An arginine sits next to last in the chain of the target, a bacterial transposase family protein. Its long, positively charged side chain belongs to a terminal loop, on a surface that also includes strands and a short stretch of helix.

Target sequence: MGTRLPRHLVDYARFELDVGVRCARCDRLAVFDPADVLKHFTAKRWPTTIPLTPEPFRCRCGSREVRTVAVPVVLRPQPLPAPRLLLTPIYTQEPRR

Starting minibinder, 63 residues: SMKRRAIYDFLFDEGMFLVEFYGREEGIRIARRKFSRIERNVSEENKPVVREAFRDFLAWANS

In silico complex, binder last:
């Protein structure tokens, strides 16, 4: 049950959560650093309350039907990759059969 | 703790999603593989909550 999830993006880092974006059409989950998402949404002047606008998020399957999922930071597979120039997931869990 | 609960909730919801997406038998098989991989990769401190979430998920999936 997700009744304890933060309702605002600024709280994600405090609670050691990443921003997951799950596709409703496939099993793909893309996980983002909350600081990167916050910076991007603030620059776009988009609301930072949950649920986030899906505008910058599209699944590689072509779907725009995505939703935000709080993903514990402890699940990160490795130290984070090198700095990125654009909003880029820090890792992805790919669909499997 | 809040961190432990967040881990539990994410994993249980993940399992339910897999059963919904792939059906009970296939969803459980995929979930077992995924939870096992996660358990191996998290710190020792976090392994108990991963095991607990999987056990509770299995009970739910088989009810």
């Amino acid at each position: 049950m997700g009744t304890r999830l933060p309702r605002h993006l600024v709280d994600y880092a405090r609670f050691e959560l990443d921003v997951g974006v799950r596709c409703a059409r496939c099993d793909r989950l893309a996980v983002f650093d909350p600081a990167d998402v916050l910076k991007h949404f603030t620059a776009k002047r988009w609301p930072t309350t949950i649920p986030l606008t899906p505008e910058p998020f599209r699944c590689r399957c072509g779907s725009r039907e995505v939703r935000t999922v709080a993903v514990p930071v402890v699940l990160r597979p490795q130290p984070l990759p090198a700095p990125r120039l654009l909003l880029t997931p820090i890792y992805t869990q790919e669909p499997r059969r | 703790s809040m961190k432990r609960r967040a881990i539990y909730d994410f994993l249980f919801d993940e399992g339910m999603f897999l059963v919904e997406f792939y059906g009970r038998e296939e969803g459980i098989r995929i979930a077992r593989r995924k939870f096992s991989r996660i358990e191996r990769n998290v710190s020792e401190e976090n392994k108990p909550v991963v095991r607990e979430a999987f056990r509770d998920f299995l009970a739910w999936a088989n009810s």

Every structure and every effect on binding described here was computed, not measured. Each mutant was made from the best design so far, called the reference, and compared with it. Residues belong to the binder unless marked as the target's.

## Mutant 1: L18F

L18F was predicted to be neutral for binding. It exchanged a branched hydrophobic side chain in helix 1 for an aromatic one. Neither the starting design nor the mutant could be placed reliably on the target, so there were no contacts to compare.

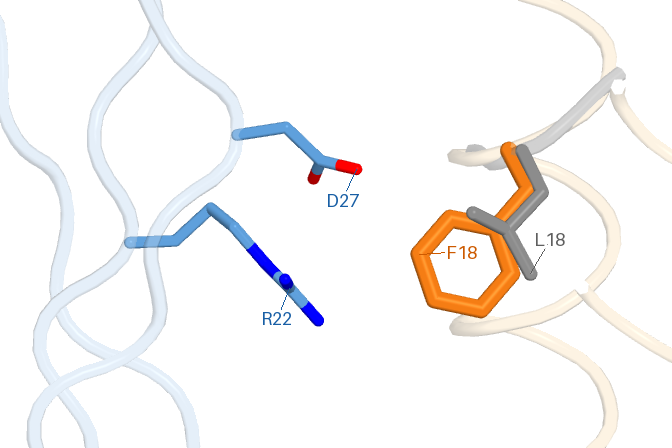
L18F near target R22 and D27, with the old side chain in gray, the new one in orange and target residues in blue. These views use one predicted model apiece and draw its polar contacts as dashes; some don't hold up in repeat predictions, and the text doesn't count them.

## Mutant 2: F17M

Following F17M, the binder was expected to bind less tightly. A flexible thioether replaced a rigid ring in helix 1. The ring may have offered a better packing surface, but no dependable pose was available to confirm this.

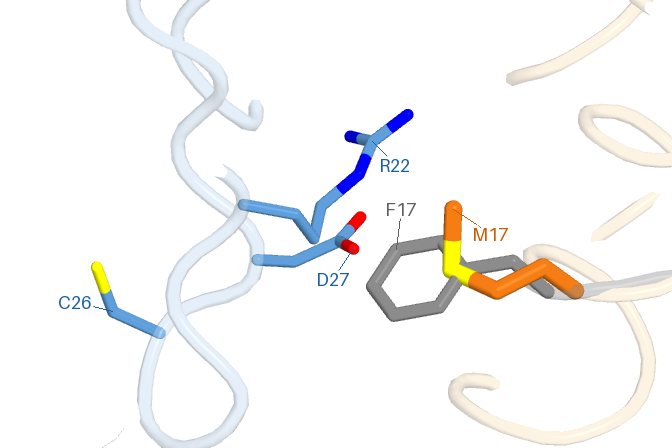
F17M with target R22, C26 and D27.

## Mutant 3: R5S+E14D

Against the reference, R5S+E14D likely tied on predicted binding. Removing a positive charge and shortening an acidic side chain, both in helix 1, left the binder's placement uncertain.

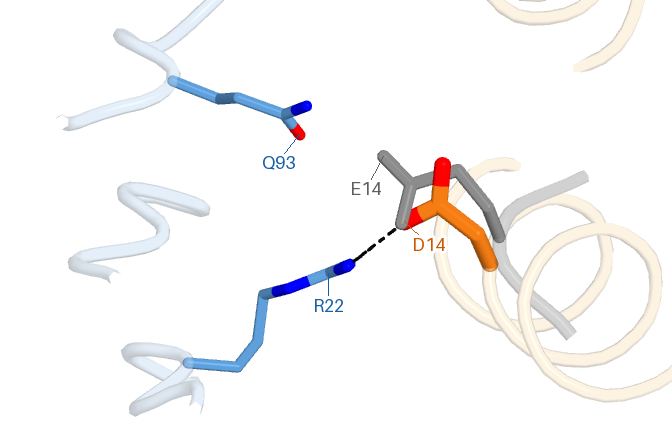
E14D beside target R22 and Q93.

## Mutant 4: M2K

M2K was modelled as neutral for binding. Lysine added a positive charge at the start of helix 1, and the binder still found no settled position.

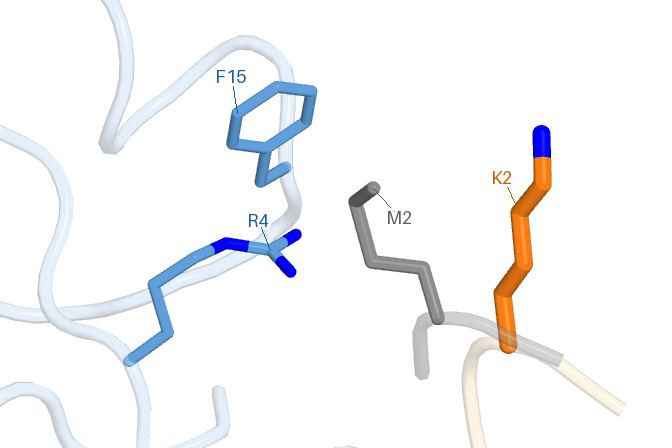
M2K near target R4 and F15.

## Mutant 5: R5N

With R5N, the binder was expected to bind about as tightly as the reference. A short amide in place of arginine produced no trustworthy complex.

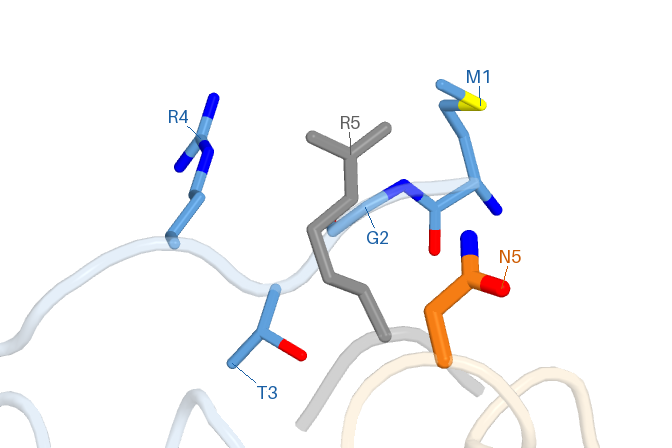
R5N with target M1, G2, T3 and R4.

## Mutant 6: F21W

Against the reference, F21W likely lost on computed binding. Tryptophan enlarged an aromatic side chain in helix 1, but without a reliable pose the cause remained unclear.

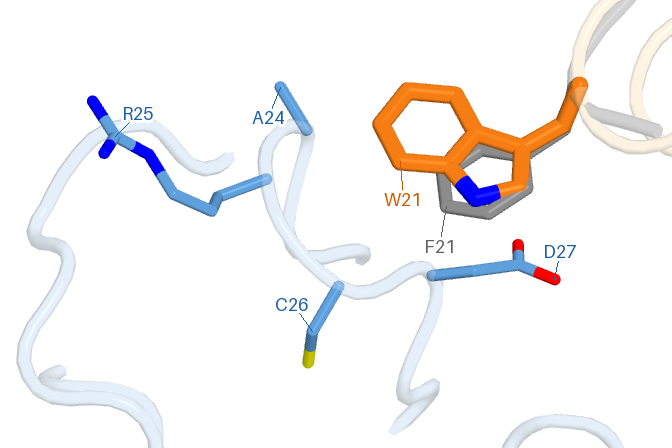
F21W beside target A24, R25, C26 and D27.

## Mutant 7: D9E

D9E was neutral for predicted binding. It kept the negative charge and added one methylene in helix 1. The pose stayed unresolved, and the starting design remained the reference.

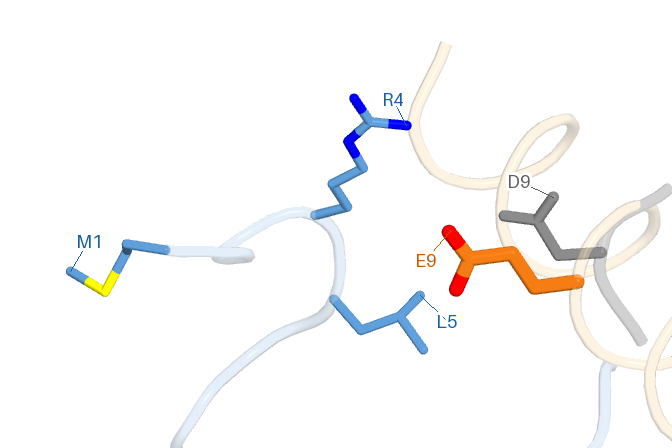
D9E near target M1, R4 and L5.

## Mutant 8: K3M+E14D

Following K3M+E14D, the binder was predicted to bind more tightly, and it became the reference. A well-defined pose now emerged along helix 1. M3 lay against target E16, P72 and V74, while D14 formed a salt bridge with target R22.

Both made chemical sense: methionine suits nonpolar proline and valine better than lysine does, and aspartate complements arginine. E14D had brought no gain alongside R5S, which hinted at a role for M3, but neither mutation was tested alone, so the credit belonged to the pair.

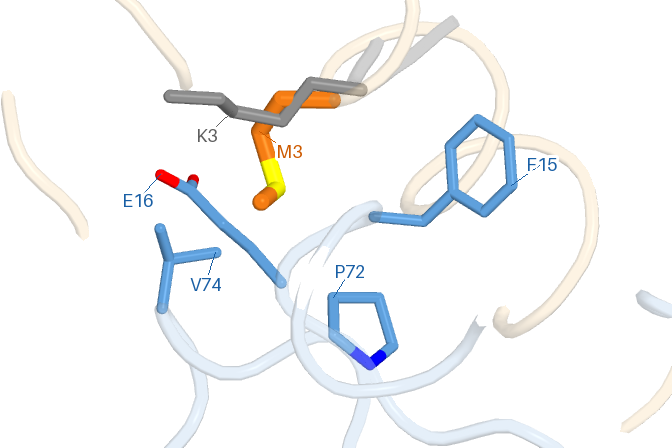
K3M among target F15, E16, P72 and V74.

## Mutant 9: F21E+Y22A

Compared with the reference, F21E+Y22A likely lost on modelled binding. F21 had covered target R25, C26 and D27. Y22 had rested against target D27 and R96, hydrogen bonding to the former and to the backbone of the latter. The mutant no longer docked convincingly. Losing both rings, or bringing an acid near target D27, could have been responsible.

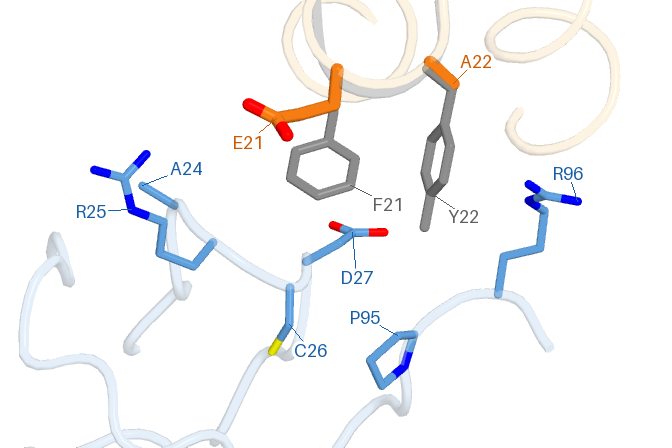
F21E+Y22A laid onto the earlier design's pose, with target A24 to D27, P95 and R96.

## Mutant 10: M2D

M2D was computed to be favorable for binding and was carried forward. M2 had leaned on target F15, whereas D2 made a salt bridge with target R4. The charge pairing apparently outweighed both the lost packing and the loss of the hydrogen bond from Y22 to the backbone of target R96. Lysine, which had brought no gain here earlier, could not have formed such a pair.

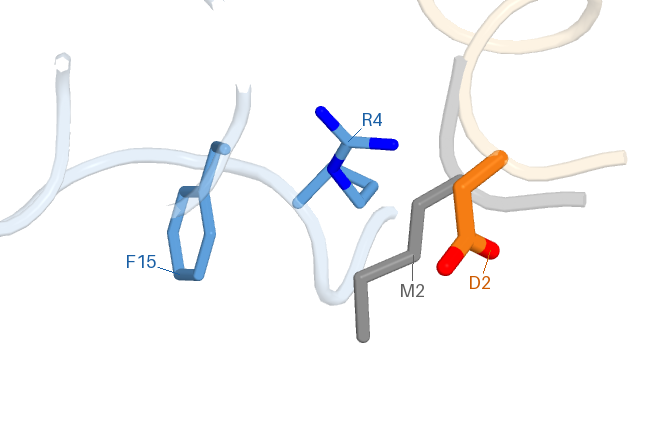
M2D with target R4 and F15.

## Mutant 11: F10M+K34H

After F10M+K34H, the binder was expected to bind far less tightly. F10 had nestled against hydrophobic target residues L29, V71, P72 and L75. K34, in helix 2, had hydrogen bonded to target Q93 while lying near the like charge of target R22. The mutant had no reliable pose. Methionine may have filled the hydrophobic patch poorly, although its effect could not be separated from that of histidine.

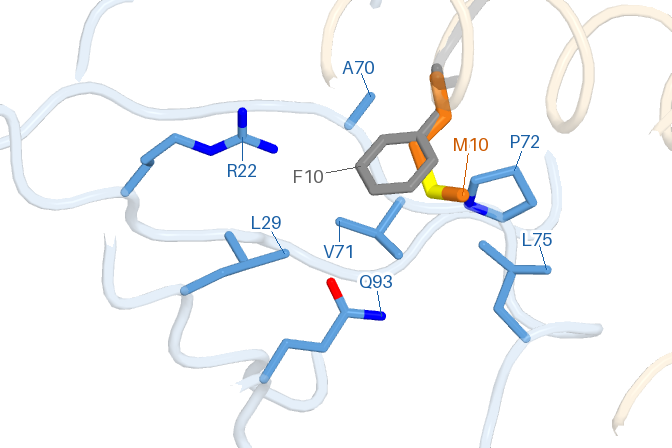
F10M laid onto the earlier design's pose, with target residues including L29, V71, P72 and L75.

## Mutant 12: F21W

Against the current reference, F21W likely lost heavily on predicted binding. F21 had fitted against target A24, R25, C26 and D27, and with tryptophan the binder's placement became uncertain. Since the same mutation had also hurt the starting design, the indole was probably too bulky for this target loop.

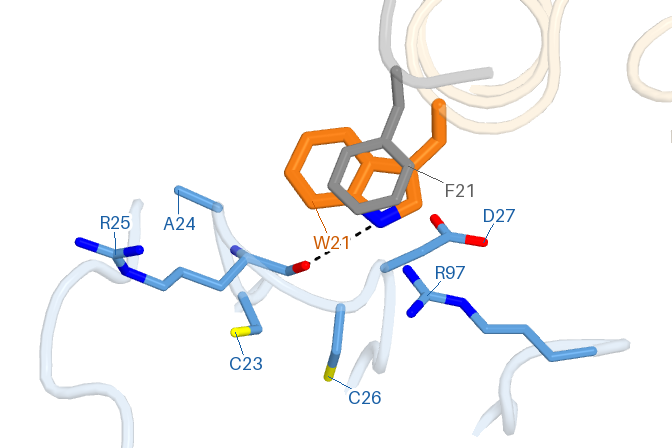
F21W with target C23 to D27 and R97.

## Mutant 13: R5Q

R5Q was predicted to be neutral for binding and was not kept. R5 had only grazed target M1, G2 and T3, and glutamine made no persistent contact, so there seemed to be little to lose.

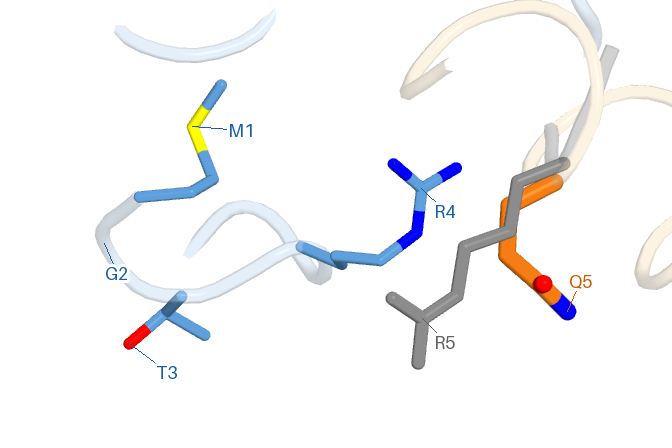
R5Q near target M1, G2, T3 and R4.

## Mutant 14: V42L

Following V42L, the binder was modelled as binding more tightly, and it became the reference. From its loop, V42 had scarcely reached target V74 and L75, while L42 packed against both. One extra carbon probably closed the gap to this hydrophobic part of the target helix.

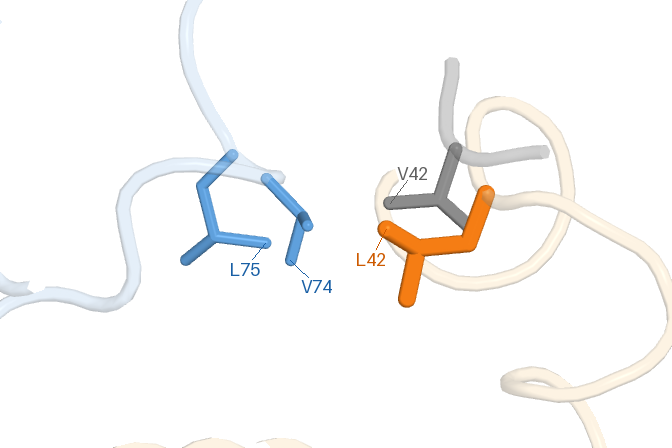
V42L beside target V74 and L75.

## Mutant 15: K34E

Against the reference, K34E likely won on predicted binding by a wide margin, and it was retained. Lysine had offered a hydrogen bond to target Q93, but had held a positive charge close to target R22. Glutamate lay against target R96 instead.

The change spread across the interface. D14 gained a salt bridge with target R96, L18 packed against that same arginine, and E20 paired with target R67, although F10 lost contact with target L29. Reversing the charge plausibly relieved repulsion and helped draw the target's basic tail onto the binder.

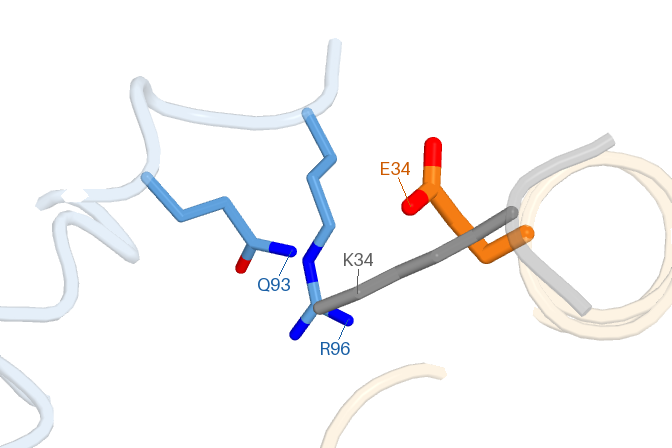
K34E with target Q93 and R96.

## Mutant 16: F10N+E34N

F10N+E34N was strongly unfavorable for computed binding. F10 had contacted target V71, P72 and L75, and E34 had met target R96, but the mutant could not be placed with confidence. A small polar amide is a poor match for a hydrophobic patch, yet the charge at position 34 vanished too, so either mutation could have done the damage.

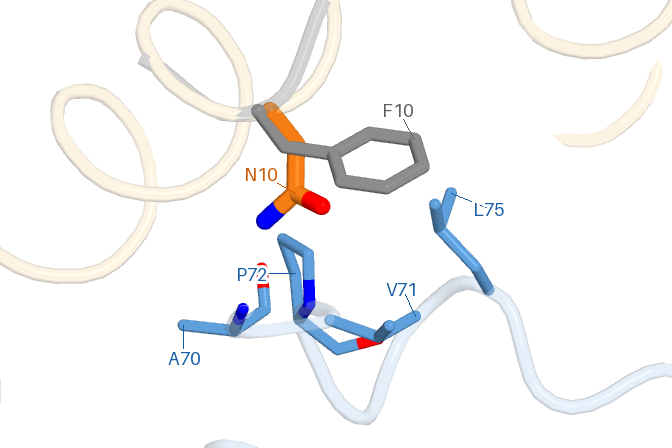
F10N laid onto the earlier design's pose, with target A70, V71, P72 and L75.

## Mutant 17: E34N

With E34N alone, the binder was predicted to bind far less tightly. N34 merely brushed target Q93. The contacts of D14 and L18 with target R96 disappeared, as did the salt bridge between E20 and target R67. These were the very contacts gained with K34E, suggesting that avoiding a positive charge was not enough: glutamate's negative charge, its reach, or both mattered.

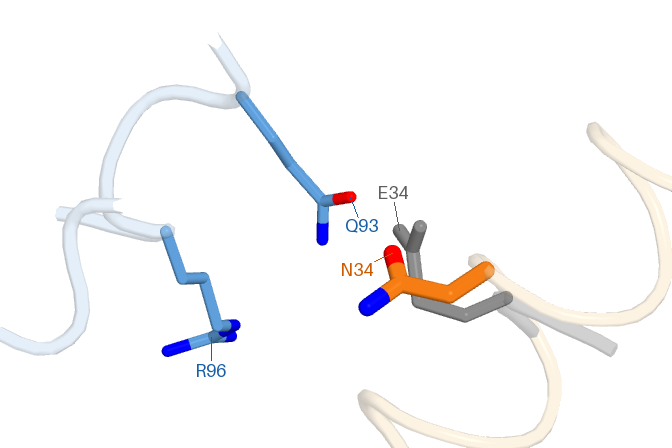
E34N near target Q93 and R96.

## Mutant 18: E26Y

Set against the reference, E26Y likely tied on modelled binding and was not adopted. E26, in helix 2, had hardly touched target R97, while tyrosine lay against it and hydrogen bonded to its backbone. The added contacts did not explain the tie, though a chain's last residue may be too mobile to offer much.

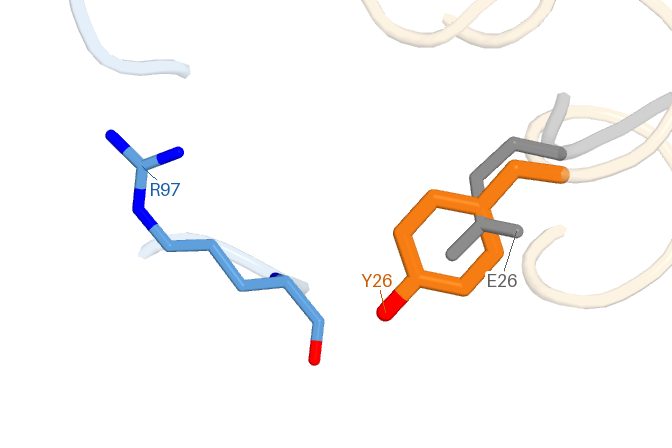
E26Y beside target R97.

## Mutant 19: D14E

D14E was neutral for predicted binding, so D14 stayed. Both acids formed salt bridges with target R22 and R96, and a new contact between F10 and target V69 brought no clear benefit. Charge appeared to matter more than length here, consistent with the earlier tie for R5S+E14D.

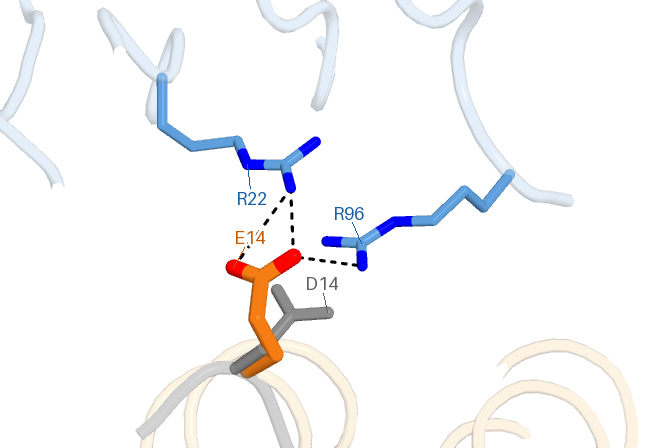
D14E with target R22 and R96.

## What the predictions favored

The best design carried M2D+K3M+E14D+K34E+V42L. It was predicted to bind far better than the start, with a confidently modelled interface.

Final sequence: SDMRRAIYDFLFDDGMFLVEFYGREEGIRIARREFSRIERNLSEENKPVVREAFRDFLAWANS

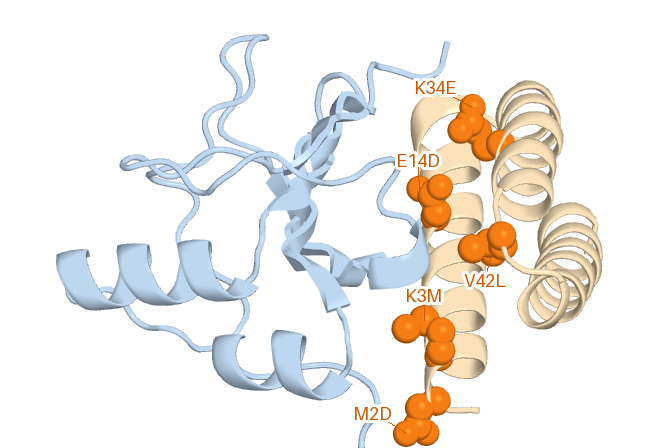
The final complex, with the target in pale blue, the binder in pale orange and the side chains that differ from the start as orange spheres.

The predictions favored acids facing the target's arginines. The clearest case was glutamate at position 34, against target R96. It was accompanied by either acid at 14, bridging target R22 and R96, and by E20 opposite target R67. Aspartate was also favored at 2 beside target R4, although the final model showed packing there rather than a salt bridge.

The hydrophobic patch of target V71, P72, V74 and L75 was matched by nonpolar M3, I7, F10 and L42, with leucine preferred to valine at 42. Aromatic F17, F21 and Y22 covered the target stretch from R22 to D27. Of these positions, 7 and 20 were never varied, and 3, 10 and 22 were changed only in pairs, so their requirements were less certain.

Peripheral positions 5 and 26 tolerated the changes tried. The predictions argued against lysine or asparagine at 34, methionine at 17 and tryptophan at 21, and more tentatively against stripping the rings from 10, 21 and 22.